Changing a minibinder against an HTH cro/C1-type domain-containing protein

The target is an HTH cro/C1-type domain-containing protein from Lentisphaerota.

Target sequence: MGKVIDPVLLKAVLELVNSKAGGQSEVARLCGITQKQISNYVSGKTRAMNDESWRKLYPFLRKFLPAEYINRLESGADPENRGDAVSRKQLIELVIGDAELDDAAKLRVIGIINRV

Starting binder sequence: SNMSPEERLEAALEGLAKQIMDLVPVVFGGVDEEDKQEFKLKMIQLLKEINAAMQEPDLEKGQKAYEKIKEKLEKLKEEVREAAEKYRAKNN

A model of the two together, with the target as the first chain:
């Protein structure tokens, strides 16, 4: 019932946080989890992500994970579960690329996607 | 209810957004590729309209926007249902 936060995954979380100017707060807003949850992952207070948090974080973490790690996840993962995570990311990326929305509006729409 | 009219409208708009997100698995995994792009664009457009309705300071205008978005979403849900049925029939 959840994704264990091994050292490889922890490194990816740290890299994701460091890649955003707003740090943990910005990552939380983009992914639709609380900043407290991210803080708990980083500190080790939470040893596994619940399934919802994992699904929301994985699309953003993927580029920071080694190819072999991704291979294990995607070749052995539940197809329905993996497909949903990719689908949410694709929708969010369409919002990010929308020519009519300013940056604040993009974040508000992404926020809506992530809290529902 | 203990909610203001503005809070009720926001909750109702979030309810529509949830219905849009419930379409995601079907649109991305249960329809033909040729239909996916149009459905994705319609979902994004409705989410943009929901956001605009949430930002509308005039409650009556926001409520009218809600009703229009709801109507469009019901049409989209029917279109997605039909495309999904076609997809399942073809992939039996």
């Amino acid at each position: 019932m959840g994704k264990v936060i091994d050292p490889v995954l922890l490194k990816a979380v740290l890299e994701l946080v460091n890649s955003k100017a707003g740090g943990q707060s910005e990552v939380a807003r983009l992914c639709g989890i609380t900043q407290k949850q991210i803080s708990n992952y980083v500190s080790g207070k939470t040893r596994a992500m619940n399934d919802e948090s994992w699904r929301k974080l994985y699309p953003f973490l993927r580029k920071f994970l080694p190819a072999e790690y991704i291979n294990r996840l995607e070749s052995g993962a539940d197809p329905e579960n993996r497909g949903d995570a990719v689908s949410r990311k694709q929708l969010i990326e369409l919002v990010i690329g929308d020519a009519e929305l300013d940056d604040a509006a993009k974040l508000r729409v992404i926020g809506i996607i992530n809290r529902v | 209810s203990n909610m203001s009219p503005e809070e009720r409208l926001e909750a109702a708009l979030e309810g529509l957004a949830k219905q849009i997100m419930d379409l995601v698995p079907v649109v991305f995994g249960g329809v033909d590729e040729e239909d996916k792009q149009e459905f994705k664009l319609k979902m994004i457009q409705l989410l943009k309209e929901i956001n605009a309705a949430m930002q509308e300071p005039d409650l009556e205008k926001g409520q009218k926007a809600y009703e229009k978005i709801k109507e469009k979403l019901e049409k989209l849900k029917e279109e997605v249902r039909e495309a999904a049925e076609k997809y399942r029939a073809k992939n039996n």

Every structure and binding effect described here is a computed prediction, and none has been measured.

Q: Is E14L+K48R predicted to bind less well than the starting binder, which is the first template?

A: No, better binding is predicted. On the binder's first helix, Glu14 forms a salt bridge with the target's Arg115. Leu14 instead rests against Arg115 and Val116, and the binder's Glu10 takes over the bridge. On the second helix, Arg48 keeps the lysine's salt bridges to the target's Asp98 and Glu100 and adds packing against Glu100. Extra nonpolar contact with the charge pairing preserved may explain the gain, though neither change can be credited alone. Both enter the template.

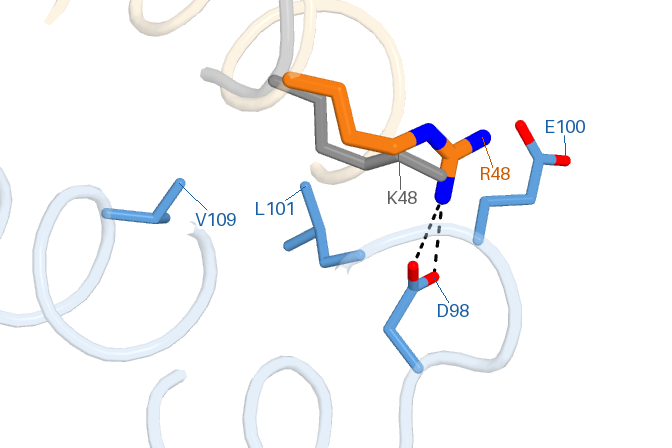
K48R beside the target's Asp98, Glu100, Leu101 and Val109, with the old side chain gray, the new one orange and target residues blue. Dashes in these pictures mark polar contacts in a single prediction; only those that persist from model to model count as bonds in the text.

Q: Where does I44L land relative to the template?

A: Above it, in predicted binding. Ile44, on the second helix, lies against the target's Leu91, Leu94 and Val95. Leu44 keeps the latter two and trades Leu91 for Asp98. Leucine is similarly hydrophobic but branches farther from the backbone, which may fit this surface better and generally suits a helix. The change is carried forward.

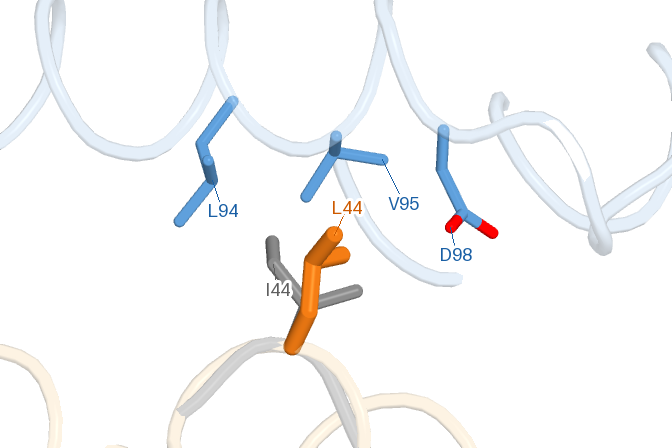
I44L with the target's Leu94, Val95 and Asp98, the earlier binder overlaid on the new pose.

Q: With K40V, is predicted binding tightened or loosened?

A: Loosened, by the look of the model. Lys40, on the second helix, leans on the target's Leu94, whereas Val40 only grazes it. The binder's Val24 and Leu47 also lose the target's Leu91, although other contacts appear. Lysine's long carbon chain probably provides packing that the shorter valine cannot. The template keeps Lys40.

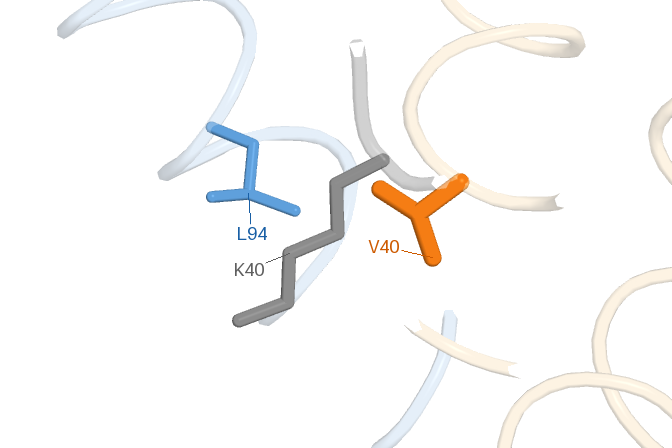
K40V next to the target's Leu94.

Q: Would you expect L47F+R48N to loosen the binder's hold?

A: Yes, a much looser hold is predicted. Leu47, on the second helix, touches the target's Leu91 and Val109, and Phe47 adds Ile112 and Ile113. Asn48, however, loses the salt bridges to the target's Asp98 and Glu100, retaining only Leu101, and the binder shifts position. Lost charge pairing, the ring's bulk or both could be responsible. Neither change is kept.

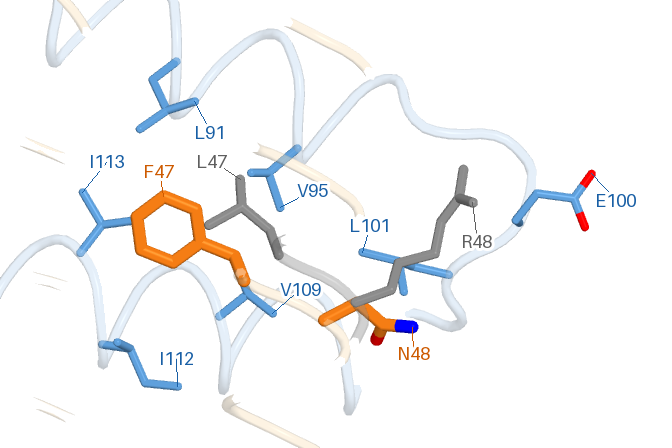
L47F+R48N among the target's Leu91, Val95, Glu100, Leu101, Val109, Ile112 and Ile113.

Q: Does K18E+L44P affect how the binder binds?

A: It seems to: predicted binding weakens. On the first helix, Glu18 touches the target's Val116 just as Lys18 does. Pro44 keeps the target's Leu94 but loses Val95 and Asp98, and the binder's Asn51 and Gln55 let go of the target's Arg108. Proline lacks the backbone NH that a helix needs for hydrogen bonding, making it a plausible cause, but the charge reversal may matter too. The template stands.

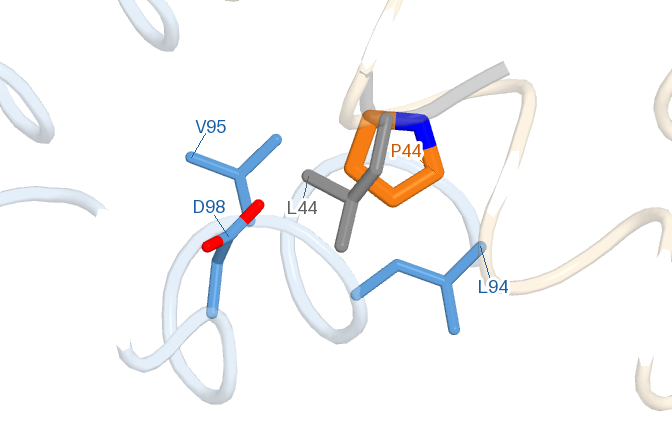
L44P with the target's Leu94, Val95 and Asp98.

Q: Does M21Y+F28L compromise binding?

A: Yes, severely, according to the prediction. Both positions are on the first helix. Met21 sits against the target's Arg88, Leu91 and Val116. Tyr21 keeps these, reaches Ser87 and hydrogen bonds to Asp84, while Leu28 meets the target's Gln90 as Phe28 does. The contacts do not explain the drop. Burying a hydroxyl or giving up the ring at 28 might be costly. Both changes are dropped.

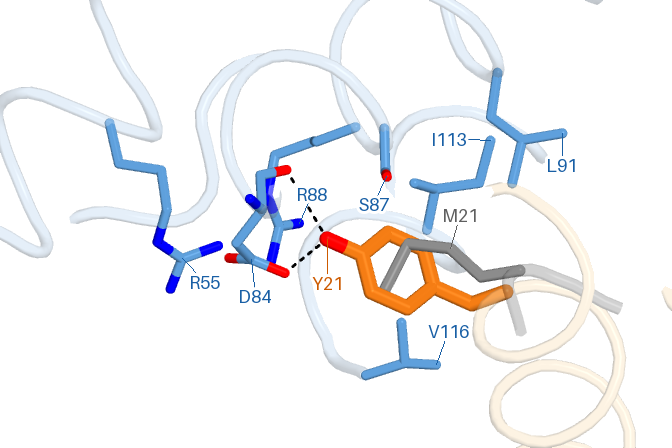
M21Y near the target's Asp84, Ser87, Arg88, Leu91, Ile113 and Val116.

Q: Is M43S expected to bind less well than the template?

A: Yes, far weaker binding is predicted. Met43, on the second helix, has no consistent contact with the target, and Ser43 merely brushes the target's Leu91. Yet the binder's Val24 and Leu47 both lose Leu91, and Leu47 also loses Val109. Methionine may support these interface residues from within the binder, a job for which serine is too small and polar. Met43 stays.

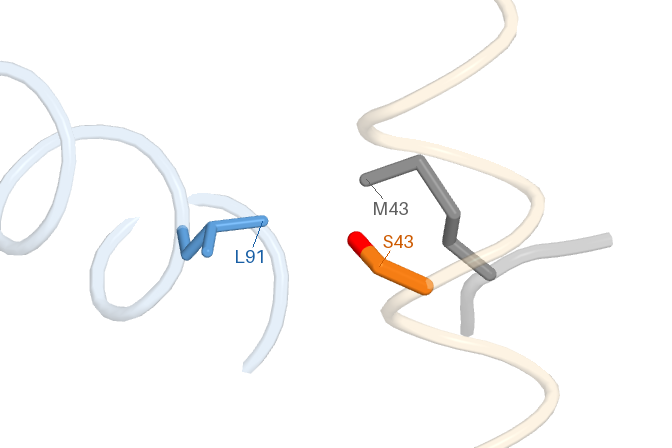
M43S beside the target's Leu91.

Q: Where does L14E+L44M land relative to the template?

A: On par, in predicted binding. Glu14 gives up leucine's packing and regains its salt bridge to the target's Arg115, while the binder's Glu10 loses its own. Met44 covers the target's Leu94, Val95 and Asp98 as leucine does, and extends to Leu101. A flexible hydrophobic chain seems acceptable here, although the changes could be offsetting each other. The template is unchanged.

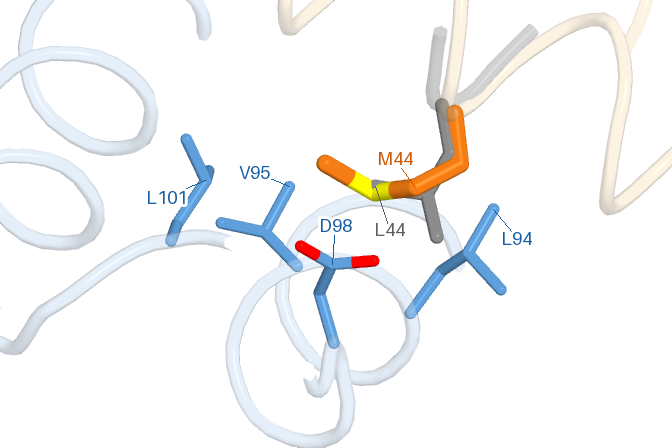
L44M against the target's Leu94, Val95, Asp98 and Leu101.

Q: With F28Q, is predicted binding tightened or loosened?

A: Greatly loosened, the prediction suggests. Phe28 lies against the target's Gln90, and Gln28 hydrogen bonds to it instead. The binder's Val24 loses the target's Leu91, and its Leu47 trades Val109 for Ile113. A hydrogen bond that competes with water is probably a poor substitute for a broad aromatic face. That would also fit the earlier design containing Leu28. Phe28 is retained.

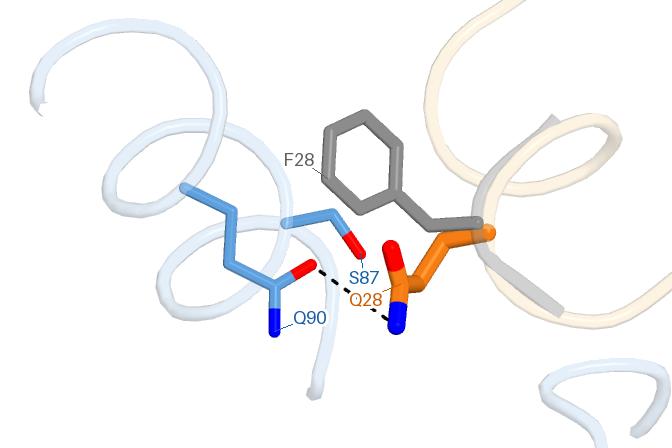
F28Q with the target's Ser87 and Gln90, the earlier binder overlaid on the new pose.

Q: Would you expect R48H to loosen the binder's hold?

A: Yes, it is expected to loosen. His48 still touches the target's Leu101 and hydrogen bonds to Asp98, but arginine's salt bridges to Asp98 and Glu100 vanish. So does the hydrogen bond from the binder's Asn51 to the target's Arg108. Histidine is shorter and mostly neutral, so this result, like the one involving Asn48, suggests that the acidic loop favors a long, positive side chain. Arg48 stays.

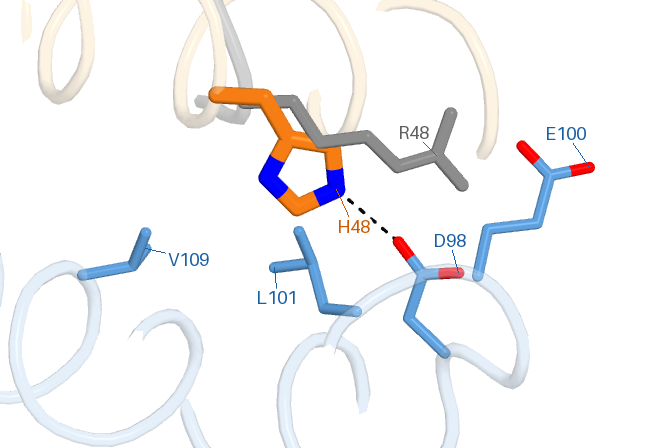
R48H facing the target's Asp98, Glu100, Leu101 and Val109.

Q: Does I50K affect how the binder binds?

A: It seems to: predicted binding weakens sharply. Ile50, on the second helix, makes only glancing contact with the target's Ile112. With Lys50, no reliable bound arrangement emerges, so there are no new contacts to interpret. A charge in nonpolar surroundings may upset the interface or the binder's own packing. The change is discarded.

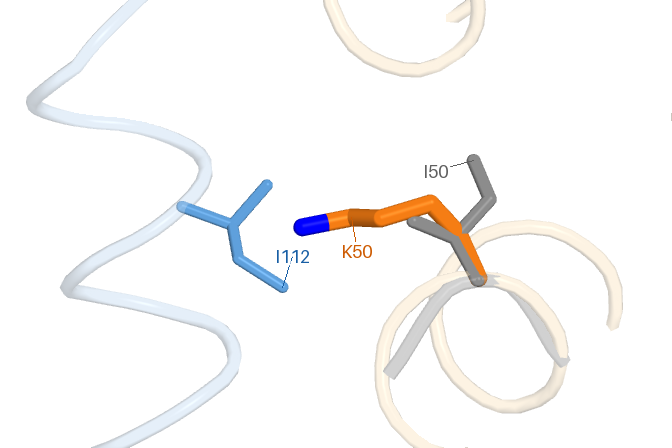
I50K near the target's Ile112, the variant overlaid on the earlier design's pose.

Q: Does L47V compromise binding?

A: Yes, binding is predicted to suffer. Leu47 spans the target's Leu91 and Val109, whereas Val47 reaches only Val109. Valine is still hydrophobic but is probably too short to join both sides of this patch. Since the design with Phe47 also falls behind, fit may matter more than sheer size. Leu47 is kept.

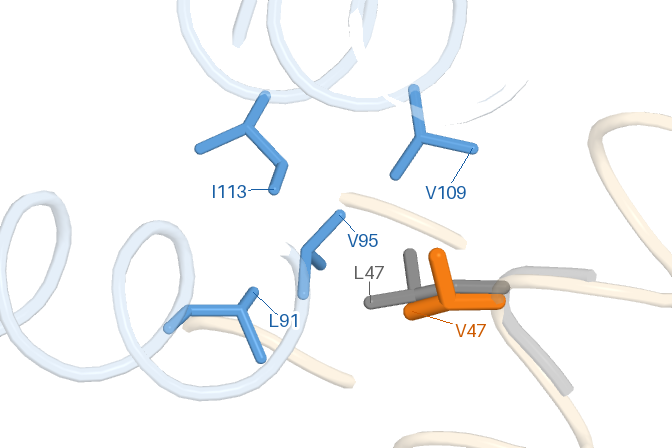
L47V among the target's Leu91, Val95, Val109 and Ile113.

Q: Is V24E predicted to bind less well than the template?

A: Yes, much weaker binding is expected. Val24, on the first helix, nestles against the target's Ser87, Gln90 and Leu91. Glu24 keeps Ser87 and turns to Arg88, hydrogen bonding to its backbone, but leaves Gln90 and Leu91. A carboxylate is expensive to take out of water and seems ill suited to a spot that a compact nonpolar group fills. The template keeps Val24.

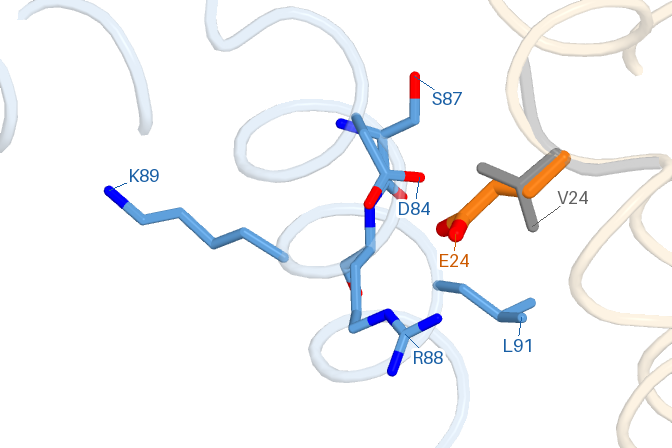
V24E with the target's Asp84, Ser87, Arg88, Lys89 and Leu91, the earlier binder overlaid on the new pose.

Q: Where does M54G land relative to the template?

A: Below it, in the prediction. Met54, late in the second helix, covers the target's Ile112. Gly54 has no side chain and makes no lasting contact. The binder's Leu14 picks up Ile112, apparently without making up the loss, and glycine may also destabilize the helix. Met54 stays.

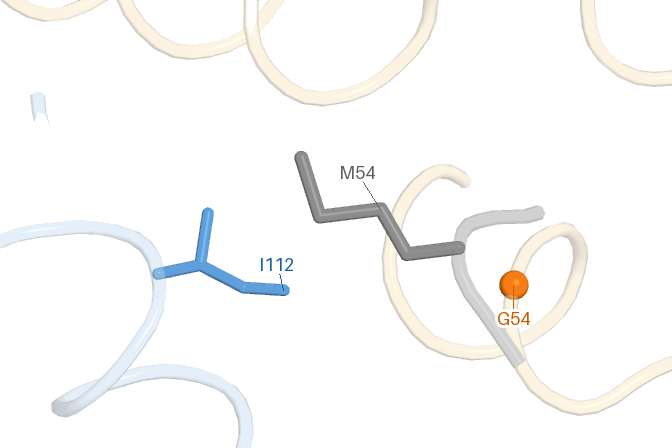
M54G beside the target's Ile112.

Q: With L44H, is predicted binding tightened or loosened?

A: Loosened a great deal, by the look of the model. His44 meets the target's Leu94, Val95 and Asp98, just as Leu44 does, and adds a hydrogen bond to Asp98. Elsewhere, the binder's Val24 loses the target's Leu91, and its Leu47 loses Val109. A rigid polar ring probably sits less comfortably on this largely hydrophobic surface than isoleucine, leucine or methionine. Leu44 is retained.

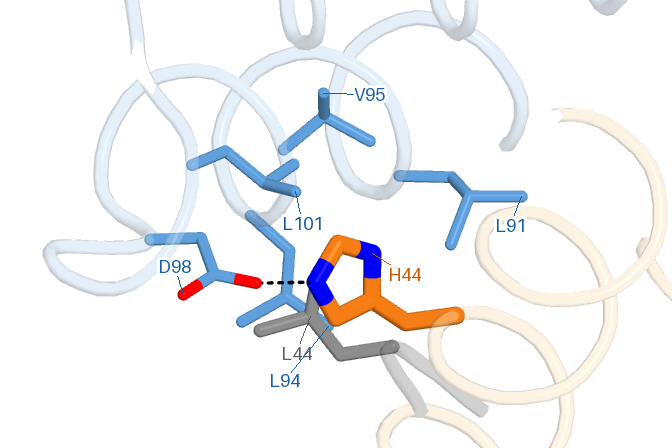
L44H with the target's Leu91, Leu94, Val95, Asp98 and Leu101.

Q: Would you expect M21E+K77G to loosen the binder's hold?

A: Yes, the predicted hold loosens. Glu21 gains a salt bridge to the target's Arg88 but gives up methionine's contacts with Leu91 and Val116. Position 77, on the binder's third helix, has no regular target contact as either lysine or glycine. Lost hydrophobic packing is a likely cause, though glycine could also weaken the fold. Neither change is kept.

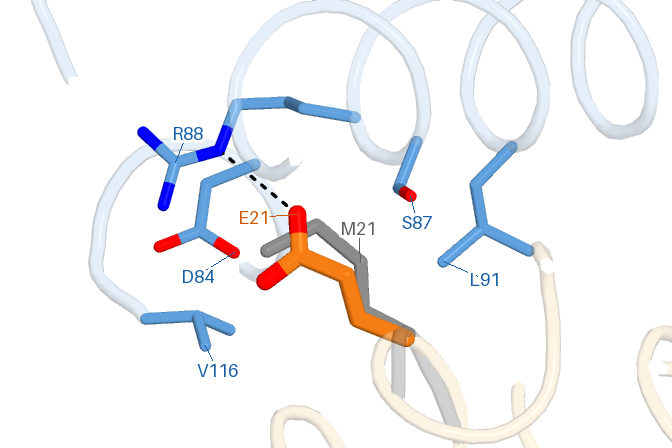
M21E with the target's Asp84, Ser87, Arg88, Leu91 and Val116, the earlier binder overlaid on the new pose.

Q: Does M21F affect how the binder binds?

A: It seems to: predicted binding improves. Phe21 keeps methionine's contacts with the target's Arg88, Leu91 and Val116 and adds Asp84 and Ser87. A broad nonpolar ring appears to fill this site more fully. Tyr21 reaches the same residues, so that design's poor showing presumably stems from the hydroxyl, the accompanying F28L or both. M21F joins the template.

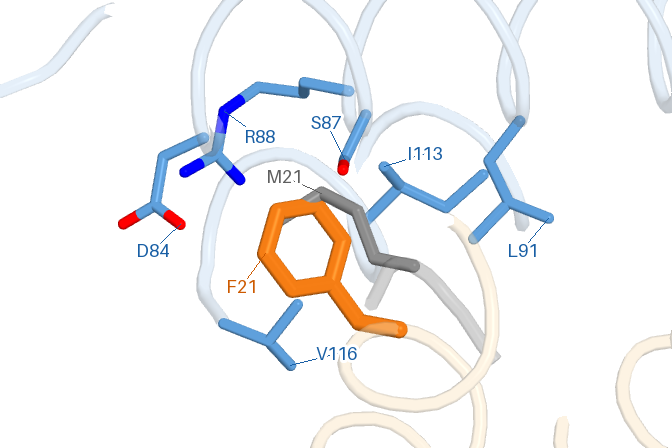
M21F among the target's Asp84, Ser87, Arg88, Leu91, Ile113 and Val116.

Q: Does V24Y compromise binding?

A: Yes, it is predicted to compromise it badly. Tyr24 touches the target's Ser87, Gln90 and Leu91, exactly as Val24 does, so the contacts alone offer no explanation. Crowding by the large ring is plausible. Together with the Glu24 result, this suggests a preference for a small nonpolar side chain. Val24 stays.

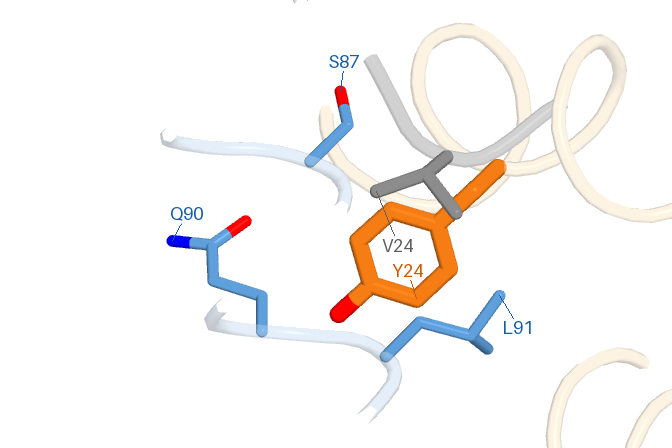
V24Y against the target's Ser87, Gln90 and Leu91.

Q: Is L47R expected to bind less well than the template?

A: Yes, far weaker binding is predicted. Leu47 sits on the target's Leu91 and Val109, but with Arg47 the binder finds no dependable placement. A long, charged side chain probably cannot be accommodated in this hydrophobic patch, close to the target's own positive Arg108. The template keeps Leu47.

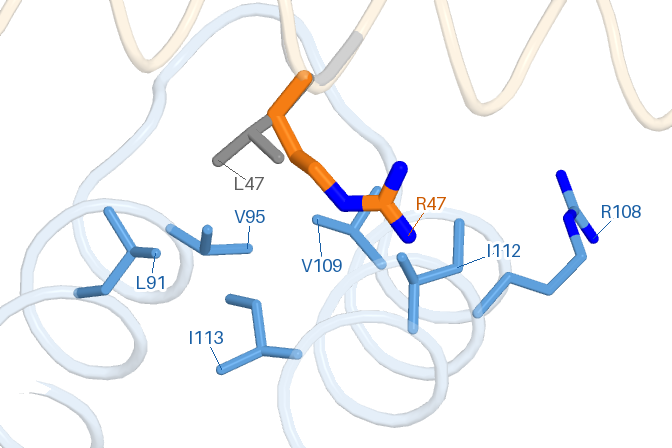
L47R near the target's Leu91, Val95, Arg108, Val109, Ile112 and Ile113, the variant overlaid on the earlier design's pose.

The best design overall carries E14L+M21F+I44L+K48R. It is predicted to bind far better than the starting binder, and its interface is modelled with confidence.

Final binder sequence: SNMSPEERLEAALLGLAKQIFDLVPVVFGGVDEEDKQEFKLKMLQLLREINAAMQEPDLEKGQKAYEKIKEKLEKLKEEVREAAEKYRAKNN

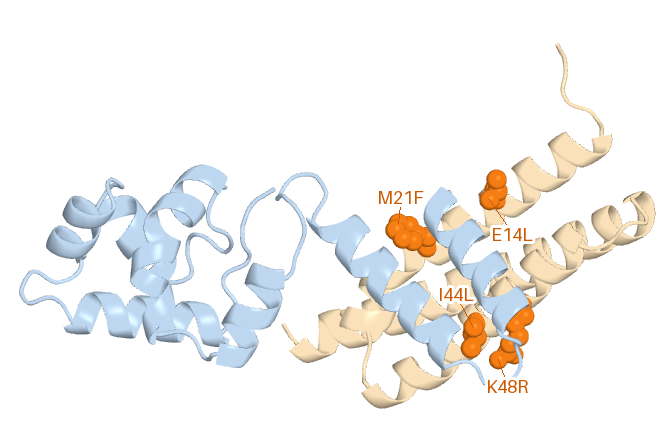
The whole final complex, with the target pale blue, the binder pale orange and the side chains that differ from the start shown as orange spheres.

The predictions favor a binder that covers the target's hydrophobic face, around Leu91, Leu94, Val95, Val109, Ile112 and Val116, with well-fitted nonpolar side chains. On the binder's first helix, that means phenylalanine at 21 and 28 and a compact valine at 24. On the second, it means leucine at 44 and 47, methionine at 54 and lysine's reach at 40. The binder's Met43 and Ile50 appear to need their hydrophobic side chains despite little direct contact.

Charge is favored at the edges. The binder's Arg48 pairs with the target's Asp98 and Glu100, and either Glu10 or Glu14 can pair with the target's Arg115. The binder's Asn51 and Gln55 meet the target's Arg108, although neither is varied here.

The predictions argue against charged or polar substitutes in the hydrophobic center, a bulky ring at 24, shorter side chains at 40, 47, 48 or 54, and probably proline or glycine within the helices. A new hydrogen bond or salt bridge is not enough to improve predicted binding in these designs when it displaces nonpolar packing.